Design review: a nanobody against an antibiotic biosynthesis monooxygenase

The target is an antibiotic biosynthesis monooxygenase from Actinomycetes, and the sequence shown may be only one of its domains.

Target sequence: MFAVTRLRVPEDDVPAFTAAVDALLAALAARPGHRGGDVGRCVDDPALWALVTRWDGVGAYRRALSAAEVKIAGAPVWVHALDEPGVYDPI

Starting nanobody, numbered sequentially along the chain: QVQLVESGGGLVQAGDSLRVSCAGSGFTFSNSYMGWFRQAPGKEREFVASITNTGVPAYADSVRGRFTISRDNAESMMYLQMNSLKPEDTAVYYCAALVIERIGGGYRRVTDYWGQGTQVTVSS

Predicted complex (target, then binder):
Amino acid sequence: MFAVTRLRVPEDDVPAFTAAVDALLAALAARPGHRGGDVGRCVDDPALWALVTRWDGVGAYRRALSAAEVKIAGAPVWVHALDEPGVYDPI
Amino acid sequence: QVQLVESGGGLVQAGDSLRVSCAGSGFTFSNSYMGWFRQAPGKEREFVASITNTGVPAYADSVRGRFTISRDNAESMMYLQMNSLKPEDTAVYYCAALVIERIGGGYRRVTDYWGQGTQVTVSS
């Protein structure tokens, strides 16, 4: 499965955001069932970002989000997240 | 040896303020992300607040506007100022540190460390 989190990040917050997302990707990569991750800035809207992660299953993703290290690293990232569904089953 | 030691807990009344502290040693404090978690009796440990190595805070919805996290990297200290305390804030408060190391080849190691906790009790 894969998870997509879109985020709206004001320009003044970008240095702190990019450092925090690097820490978050490192914390997620250490979790069981992690298969990959990437973050990108939207070409057509520079305030819009996407975080994409791949997992063995929804359970692995949800367990990773519950880990304390992921909560610490993720908190400065998730404050920018859009309120939308982000968990996808591949077809 | 990494150590995190909380202090400043106690018994207060609803509406009071209290500051808890965390002293860190055995790691490069200024390169860590830090956080506070709490655990009430019969409940799971929950996230309260975090602060990046450069001082950017984040808060759980239940404490936003009432609690302020801060850090003093020169003294290797982290603080949680808790204002307008409610009975629901009663818990053991834990300090946590997230240490990220570069280990070559572009890989990183992430390790979390925990204190023993300090009790905060808010009576009605």

The structures and effects described here all come from computer prediction, not measurement, and real binding may differ.

Round one makes the swap A58G in CDR2 of the binder. In the starting design, which serves as the first reference, A58 rests its small methyl group against A75 of the target. Variant A58G is annotated as affinity-enhancing by the prediction, by a plain margin, so it becomes the new reference. G58 keeps only a marginal contact with A75, while the neighboring binder residue S50 gains a hydrogen bond to the backbone of target I72. L98 of the binder loses its contact with A73. The new hydrogen bond may account for part of the gain, though the contacts do not settle it.

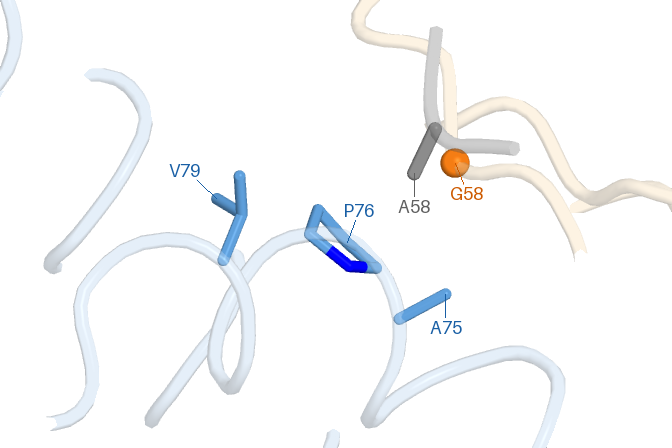
A58G beside target residues A75, P76 and V79, with the old side chain in gray, the new one in orange and the target in blue. Only one of the repeated predictions is pictured each time, with dashes for its possible hydrogen bonds; a bond that most other predictions lack is treated as absent in the text.

Round two turns to CDR3 with I100V. I100 is a nonpolar residue that sits against target A23. I100V in the binder, when compared with the reference, produces looser predicted binding, and the reference stays as it was. V100 still meets A23, and binder Y33 picks up a hydrogen bond to the backbone of A20 while giving up its contact with A73. Valine is just as nonpolar as isoleucine but smaller, so the likely cost is a less complete fill against the alanine surface.

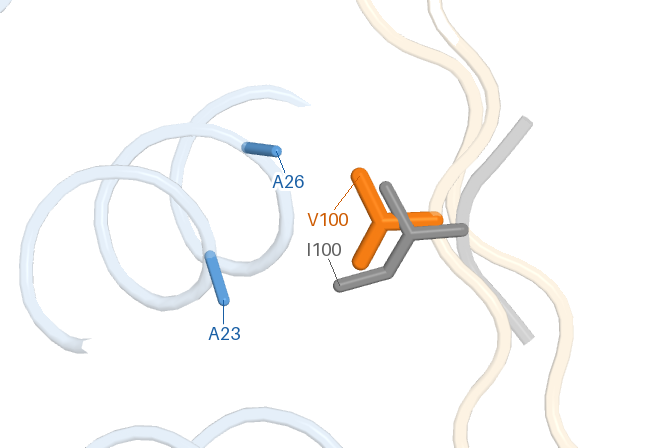
I100V in CDR3, facing target residues A23 and A26.

Round three is R108P, also in CDR3. R108 carries a positive charge that forms a salt bridge with target D22, and its side chain also lies against A26. For the R108P variant, predicted affinity for the target relative to the reference falls by a large amount, and the swap is dropped. The model does not settle on a dependable placement for this variant, so there are no new contacts to interpret. Proline has no charge to offer D22, and losing that salt bridge is the probable reason.

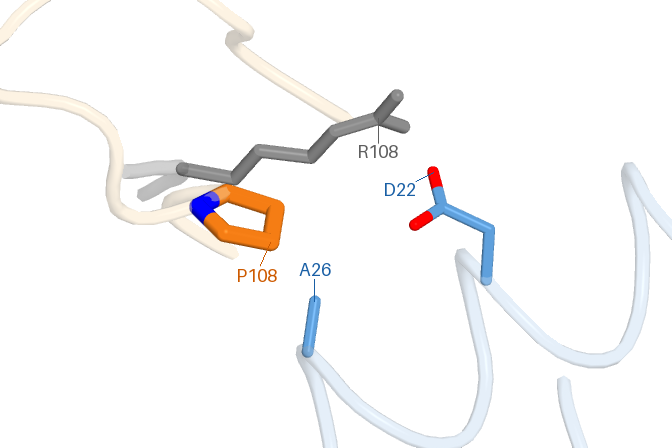
R108P laid onto the earlier design's pose, near target residues D22 and A26.

Round four returns to CDR2 with S50Y. S50 is small and polar; in the reference it hydrogen-bonds to the backbone of target I72 and also touches that residue's side chain. For this binder, S50Y is predicted to hinder binding severely, and it is not carried forward. Again the model gives no trustworthy pose. Tyrosine can still form hydrogen bonds, but it is far larger than serine, so crowding at a close contact is a reasonable inference.

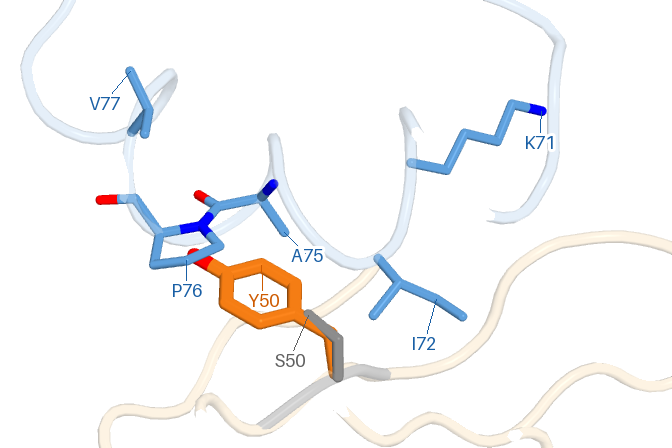
S50Y laid onto the earlier design's pose, with target residues K71, I72, A75, P76 and V77.

Round five tests the same position with S50D. The serine being replaced makes the same hydrogen bond to the I72 backbone and the same side-chain contact. Here S50D lowers predicted binding by a wide margin, and the reference keeps its serine. The variant's placement is too uncertain to read contacts from. Aspartate is only slightly larger than serine, so bulk alone is a weak explanation; the negative charge it brings beside nonpolar I72 is the more likely problem.

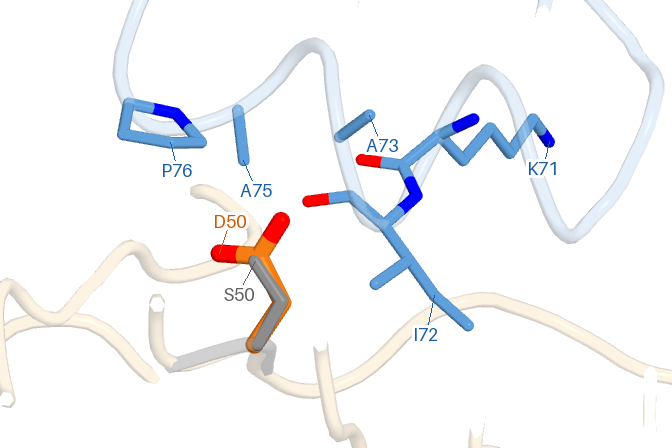
S50D laid onto the earlier design's pose, with target residues K71, I72, A73, A75 and P76.

Round six goes back to CDR3 with I100Y, which puts an aromatic ring where I100 meets target A23. Predicted affinity following I100Y turns out much lower, and isoleucine stays. Y100 makes only slight contact with A23, and binder V110 loses its hold on both A26 and A27. The tyrosine side chain is probably too large for this spot and disturbs the neighboring contacts. With the weaker result for valine, the modelling points to a site that is sensitive to size in both directions.

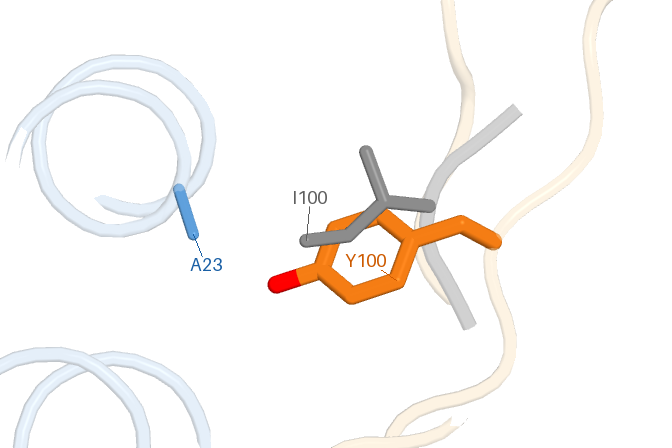
I100Y in CDR3, beside target residue A23.

Round seven is S50E, a third replacement for the CDR2 serine that bonds to the I72 backbone and touches the I72 side chain. Variant S50E is annotated as affinity-lowering, strongly so in the prediction, and the reference is unchanged. No reliable arrangement emerges from the model. Glutamate is both longer than serine and negatively charged, so either feature could be to blame, and this swap alone cannot separate them.

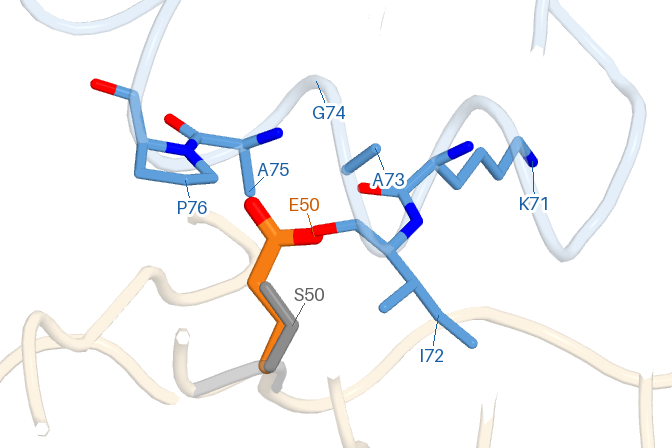
S50E laid onto the earlier design's pose, with target residues K71, I72, A73, G74, A75 and P76.

Round eight is V110K in CDR3. V110 is a nonpolar side chain lying against target residues A26 and A27. V110K in the binder, when compared with the reference, produces far looser predicted binding, and valine is retained. K110 makes no lasting contact with the target. Binder Y107 moves into contact with A26, but R108 loses its salt bridge with D22. A charged lysine is poorly suited to a surface of alanines, and the damage seems to reach the neighboring arginine.

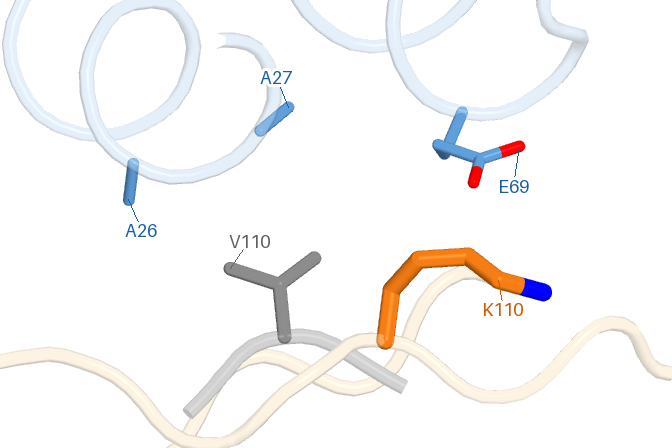
V110K in CDR3, near target residues A26, A27 and E69.

Round nine is Y107R, in the same loop. Y107 has no steady contact with the target in the reference. For the Y107R variant, predicted affinity for the target relative to the reference rises by a plain margin, and R107 is carried forward. The arginine makes no steady contact either; the one recorded gain is that binder V110 now also touches target E69. That is thin evidence for a mechanism, and the contacts do not really explain the improvement.

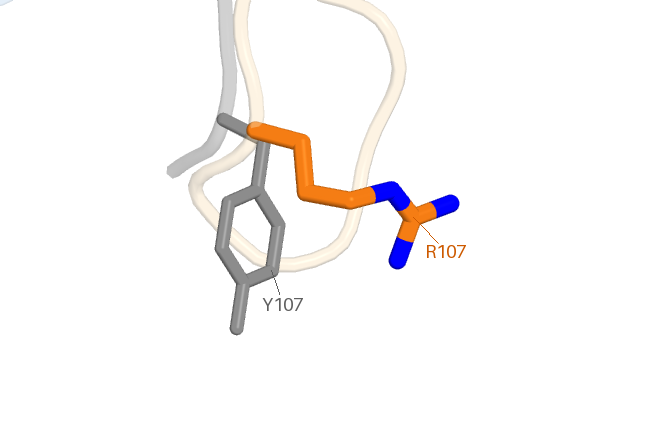
Y107R in CDR3, where no target residue lies close enough to be drawn.

Round ten moves to CDR1 with Y33I. Y33 lays its aromatic side chain against target residues A23, I72 and A73. For this binder, Y33I is predicted to help binding by a large margin, and it joins A58G and Y107R in the reference. I33 keeps I72 and A73 but gives up A23. Elsewhere, L98 regains contact with A73, and D112 comes against E69. A compact, wholly nonpolar side chain probably suits I72 and A73 better than a bulky ring with a polar hydroxyl.

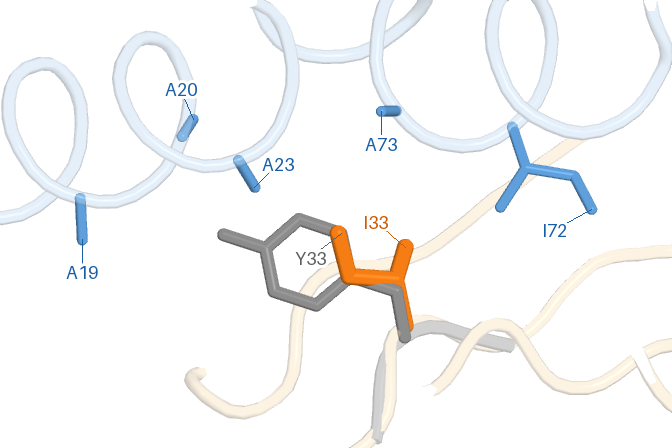
Y33I in CDR1, with target residues A19, A20, A23, I72 and A73.

Round eleven is L98Q in CDR3. L98 is a nonpolar side chain in contact with target residues E69, I72 and A73. Here L98Q lowers predicted binding by a wide margin, and the reference keeps leucine. The model yields no pose firm enough to list new contacts. Glutamine is similar in length but polar, and placing its amide against I72 and A73 is the likely cost.

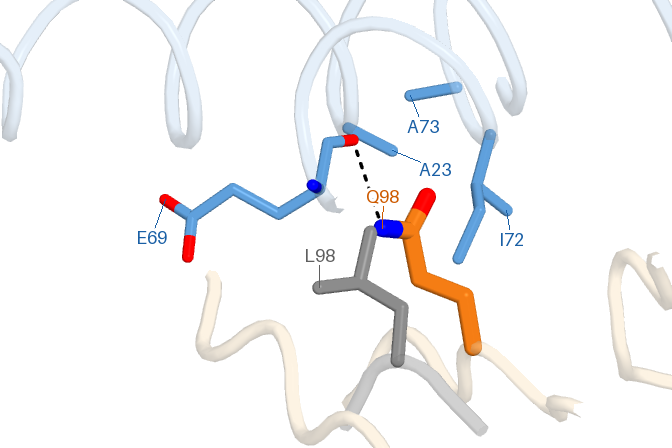
L98Q in CDR3, with target residues A23, E69, I72 and A73.

Round twelve keeps the position nonpolar with L98M, replacing the leucine that meets E69, I72 and A73. Predicted affinity following L98M turns out much lower, so leucine remains. M98 touches the same three target residues, and the only listed loss is V110's contact with A27. That seems small beside the size of the drop. Methionine is more flexible and differently shaped, which may matter, but the contacts leave most of this result unexplained.

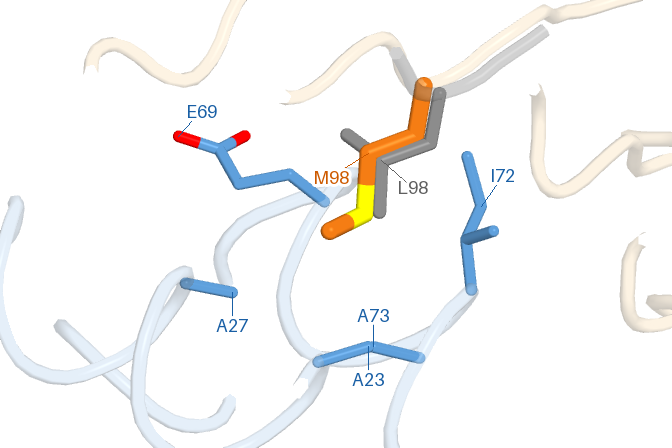
L98M in CDR3, with target residues A23, A27, E69, I72 and A73.

Round thirteen is L98Y, which places an aromatic ring where leucine touches E69, I72 and A73. Variant L98Y is annotated as affinity-lowering, again with a large predicted effect, and it is set aside. Its pose is not dependable. Tyrosine is larger than leucine and carries a hydroxyl, so poor fit is a fair inference.

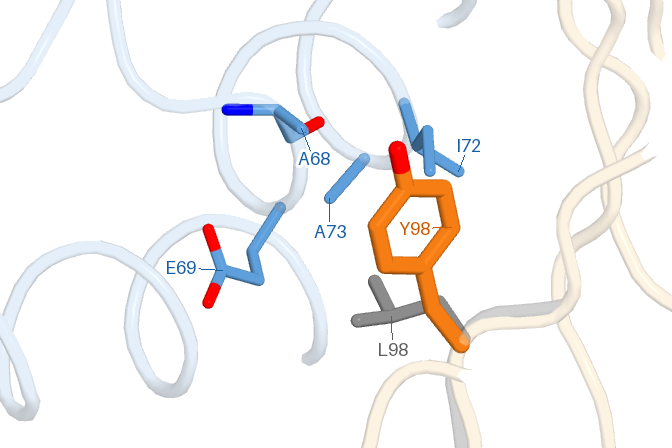
L98Y laid onto the earlier design's pose, with target residues A68, E69, I72 and A73.

Round fourteen is D112S, near the end of CDR3. D112 touches target E69 even though both residues are negatively charged, an arrangement that would normally be unfavorable. D112S in the binder, when compared with the reference, produces roughly equivalent predicted binding, so the reference keeps its aspartate. S112 stays against E69 and forms a hydrogen bond with it. Removing the like charges looks favorable on paper, yet no clear gain appears, and the contacts do not say why.

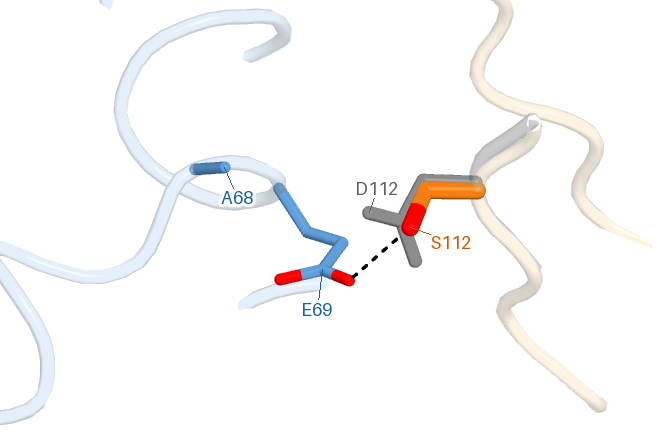
D112S in CDR3, with target residues A68 and E69.

Round fifteen is T52L in CDR2. T52 is a modest, partly polar side chain that sits against target P76. For the T52L variant, predicted affinity for the target relative to the reference falls plainly, and threonine stays. L52 reaches both A20 and P76, and binder V56 gains A16, but L98 loses A73 and D112 loses E69. The bulkier leucine adds local contact, apparently at the expense of the CDR3 contacts.

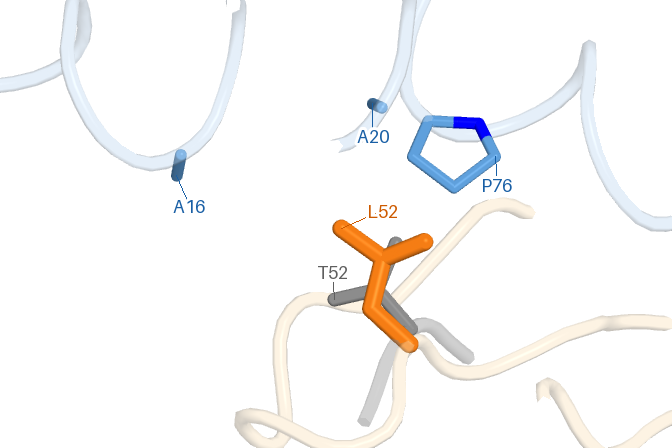
T52L in CDR2, with target residues A16, A20 and P76.

Round sixteen is I100N, a polar replacement in CDR3. In the current reference, I100 lies against both A23 and A26. For this binder, I100N is predicted to hinder binding severely, and isoleucine is kept. N100 forms a hydrogen bond with target D22 and still touches A23, but it loses A26. V110 also gives up A30 and E69, and D112 gives up E69. One new hydrogen bond does not seem to repay the loss of a nonpolar side chain among alanines.

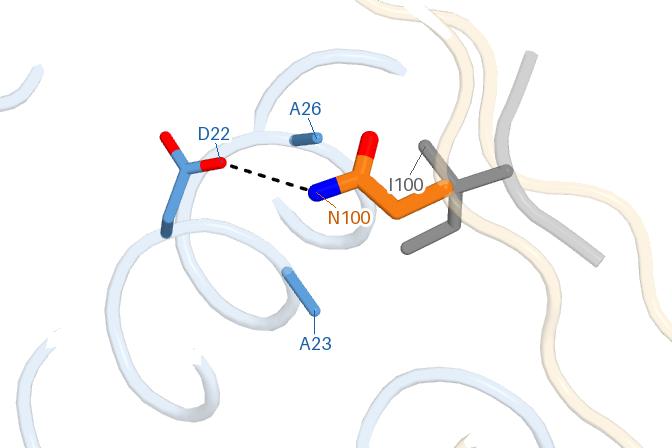
I100N in CDR3, with target residues D22, A23 and A26.

Round seventeen is P57F in CDR2. P57 sits at the edge of the interface, with only light contact to P76 and V79. Here P57F keeps predicted binding about steady, and the reference retains proline. F57 grazes A75 as well as P76 and V79. The larger aromatic ring finds little extra surface to cover, which fits the flat result.

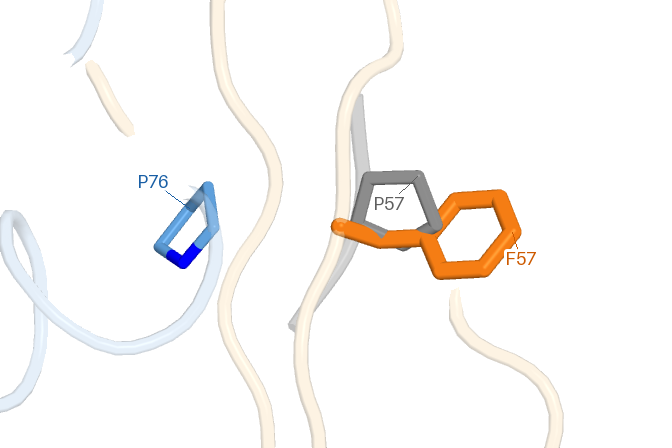
P57F in CDR2, beside target residue P76.

The best design overall is therefore the reference set in round ten, which combines A58G, Y107R and Y33I. It is predicted to bind far better than the starting nanobody, and its modelled interface is confident.

Final nanobody sequence: QVQLVESGGGLVQAGDSLRVSCAGSGFTFSNSIMGWFRQAPGKEREFVASITNTGVPGYADSVRGRFTISRDNAESMMYLQMNSLKPEDTAVYYCAALVIERIGGGRRRVTDYWGQGTQVTVSS

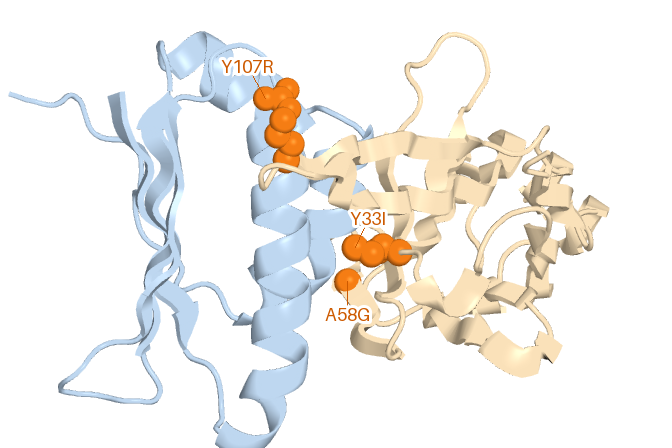
The whole final complex, with the target in pale blue, the binder in pale orange and the changed side chains as orange spheres.

What this target wants, as far as the predictions go, is a closely fitted nonpolar surface with a few well-placed polar contacts. CDR3 carries much of it. Position 98 favors leucine against E69, I72 and A73; polar, flexible and aromatic replacements all fare much worse. Position 100 favors isoleucine against A23 and A26, with valine a milder loss than tyrosine or asparagine. Position 110 favors a nonpolar side chain along A26, A27 and A30, and lysine should be avoided there. Position 108 favors arginine, whose charge pairs with D22, though proline is the only alternative tried.

In CDR2, position 50 favors a small, uncharged serine bonded to the I72 backbone; tyrosine, aspartate and glutamate are all strongly disfavored. Threonine is preferred over leucine at 52, and glycine over alanine at 58. In CDR1, isoleucine is preferred over tyrosine at 33, facing I72 and A73. Arginine is favored over tyrosine at 107 for reasons the contacts leave open, while positions 57 and 112 tolerate the single swaps tried. Framework residues F37, F47 and W114 also touch the target, around A68, K71, I72 and A75, but none was varied, so their importance remains untested. The predictions favor protecting the snug contacts with the alanines and I72, keeping the charge pair with D22, and being wary of added bulk or polarity at the center.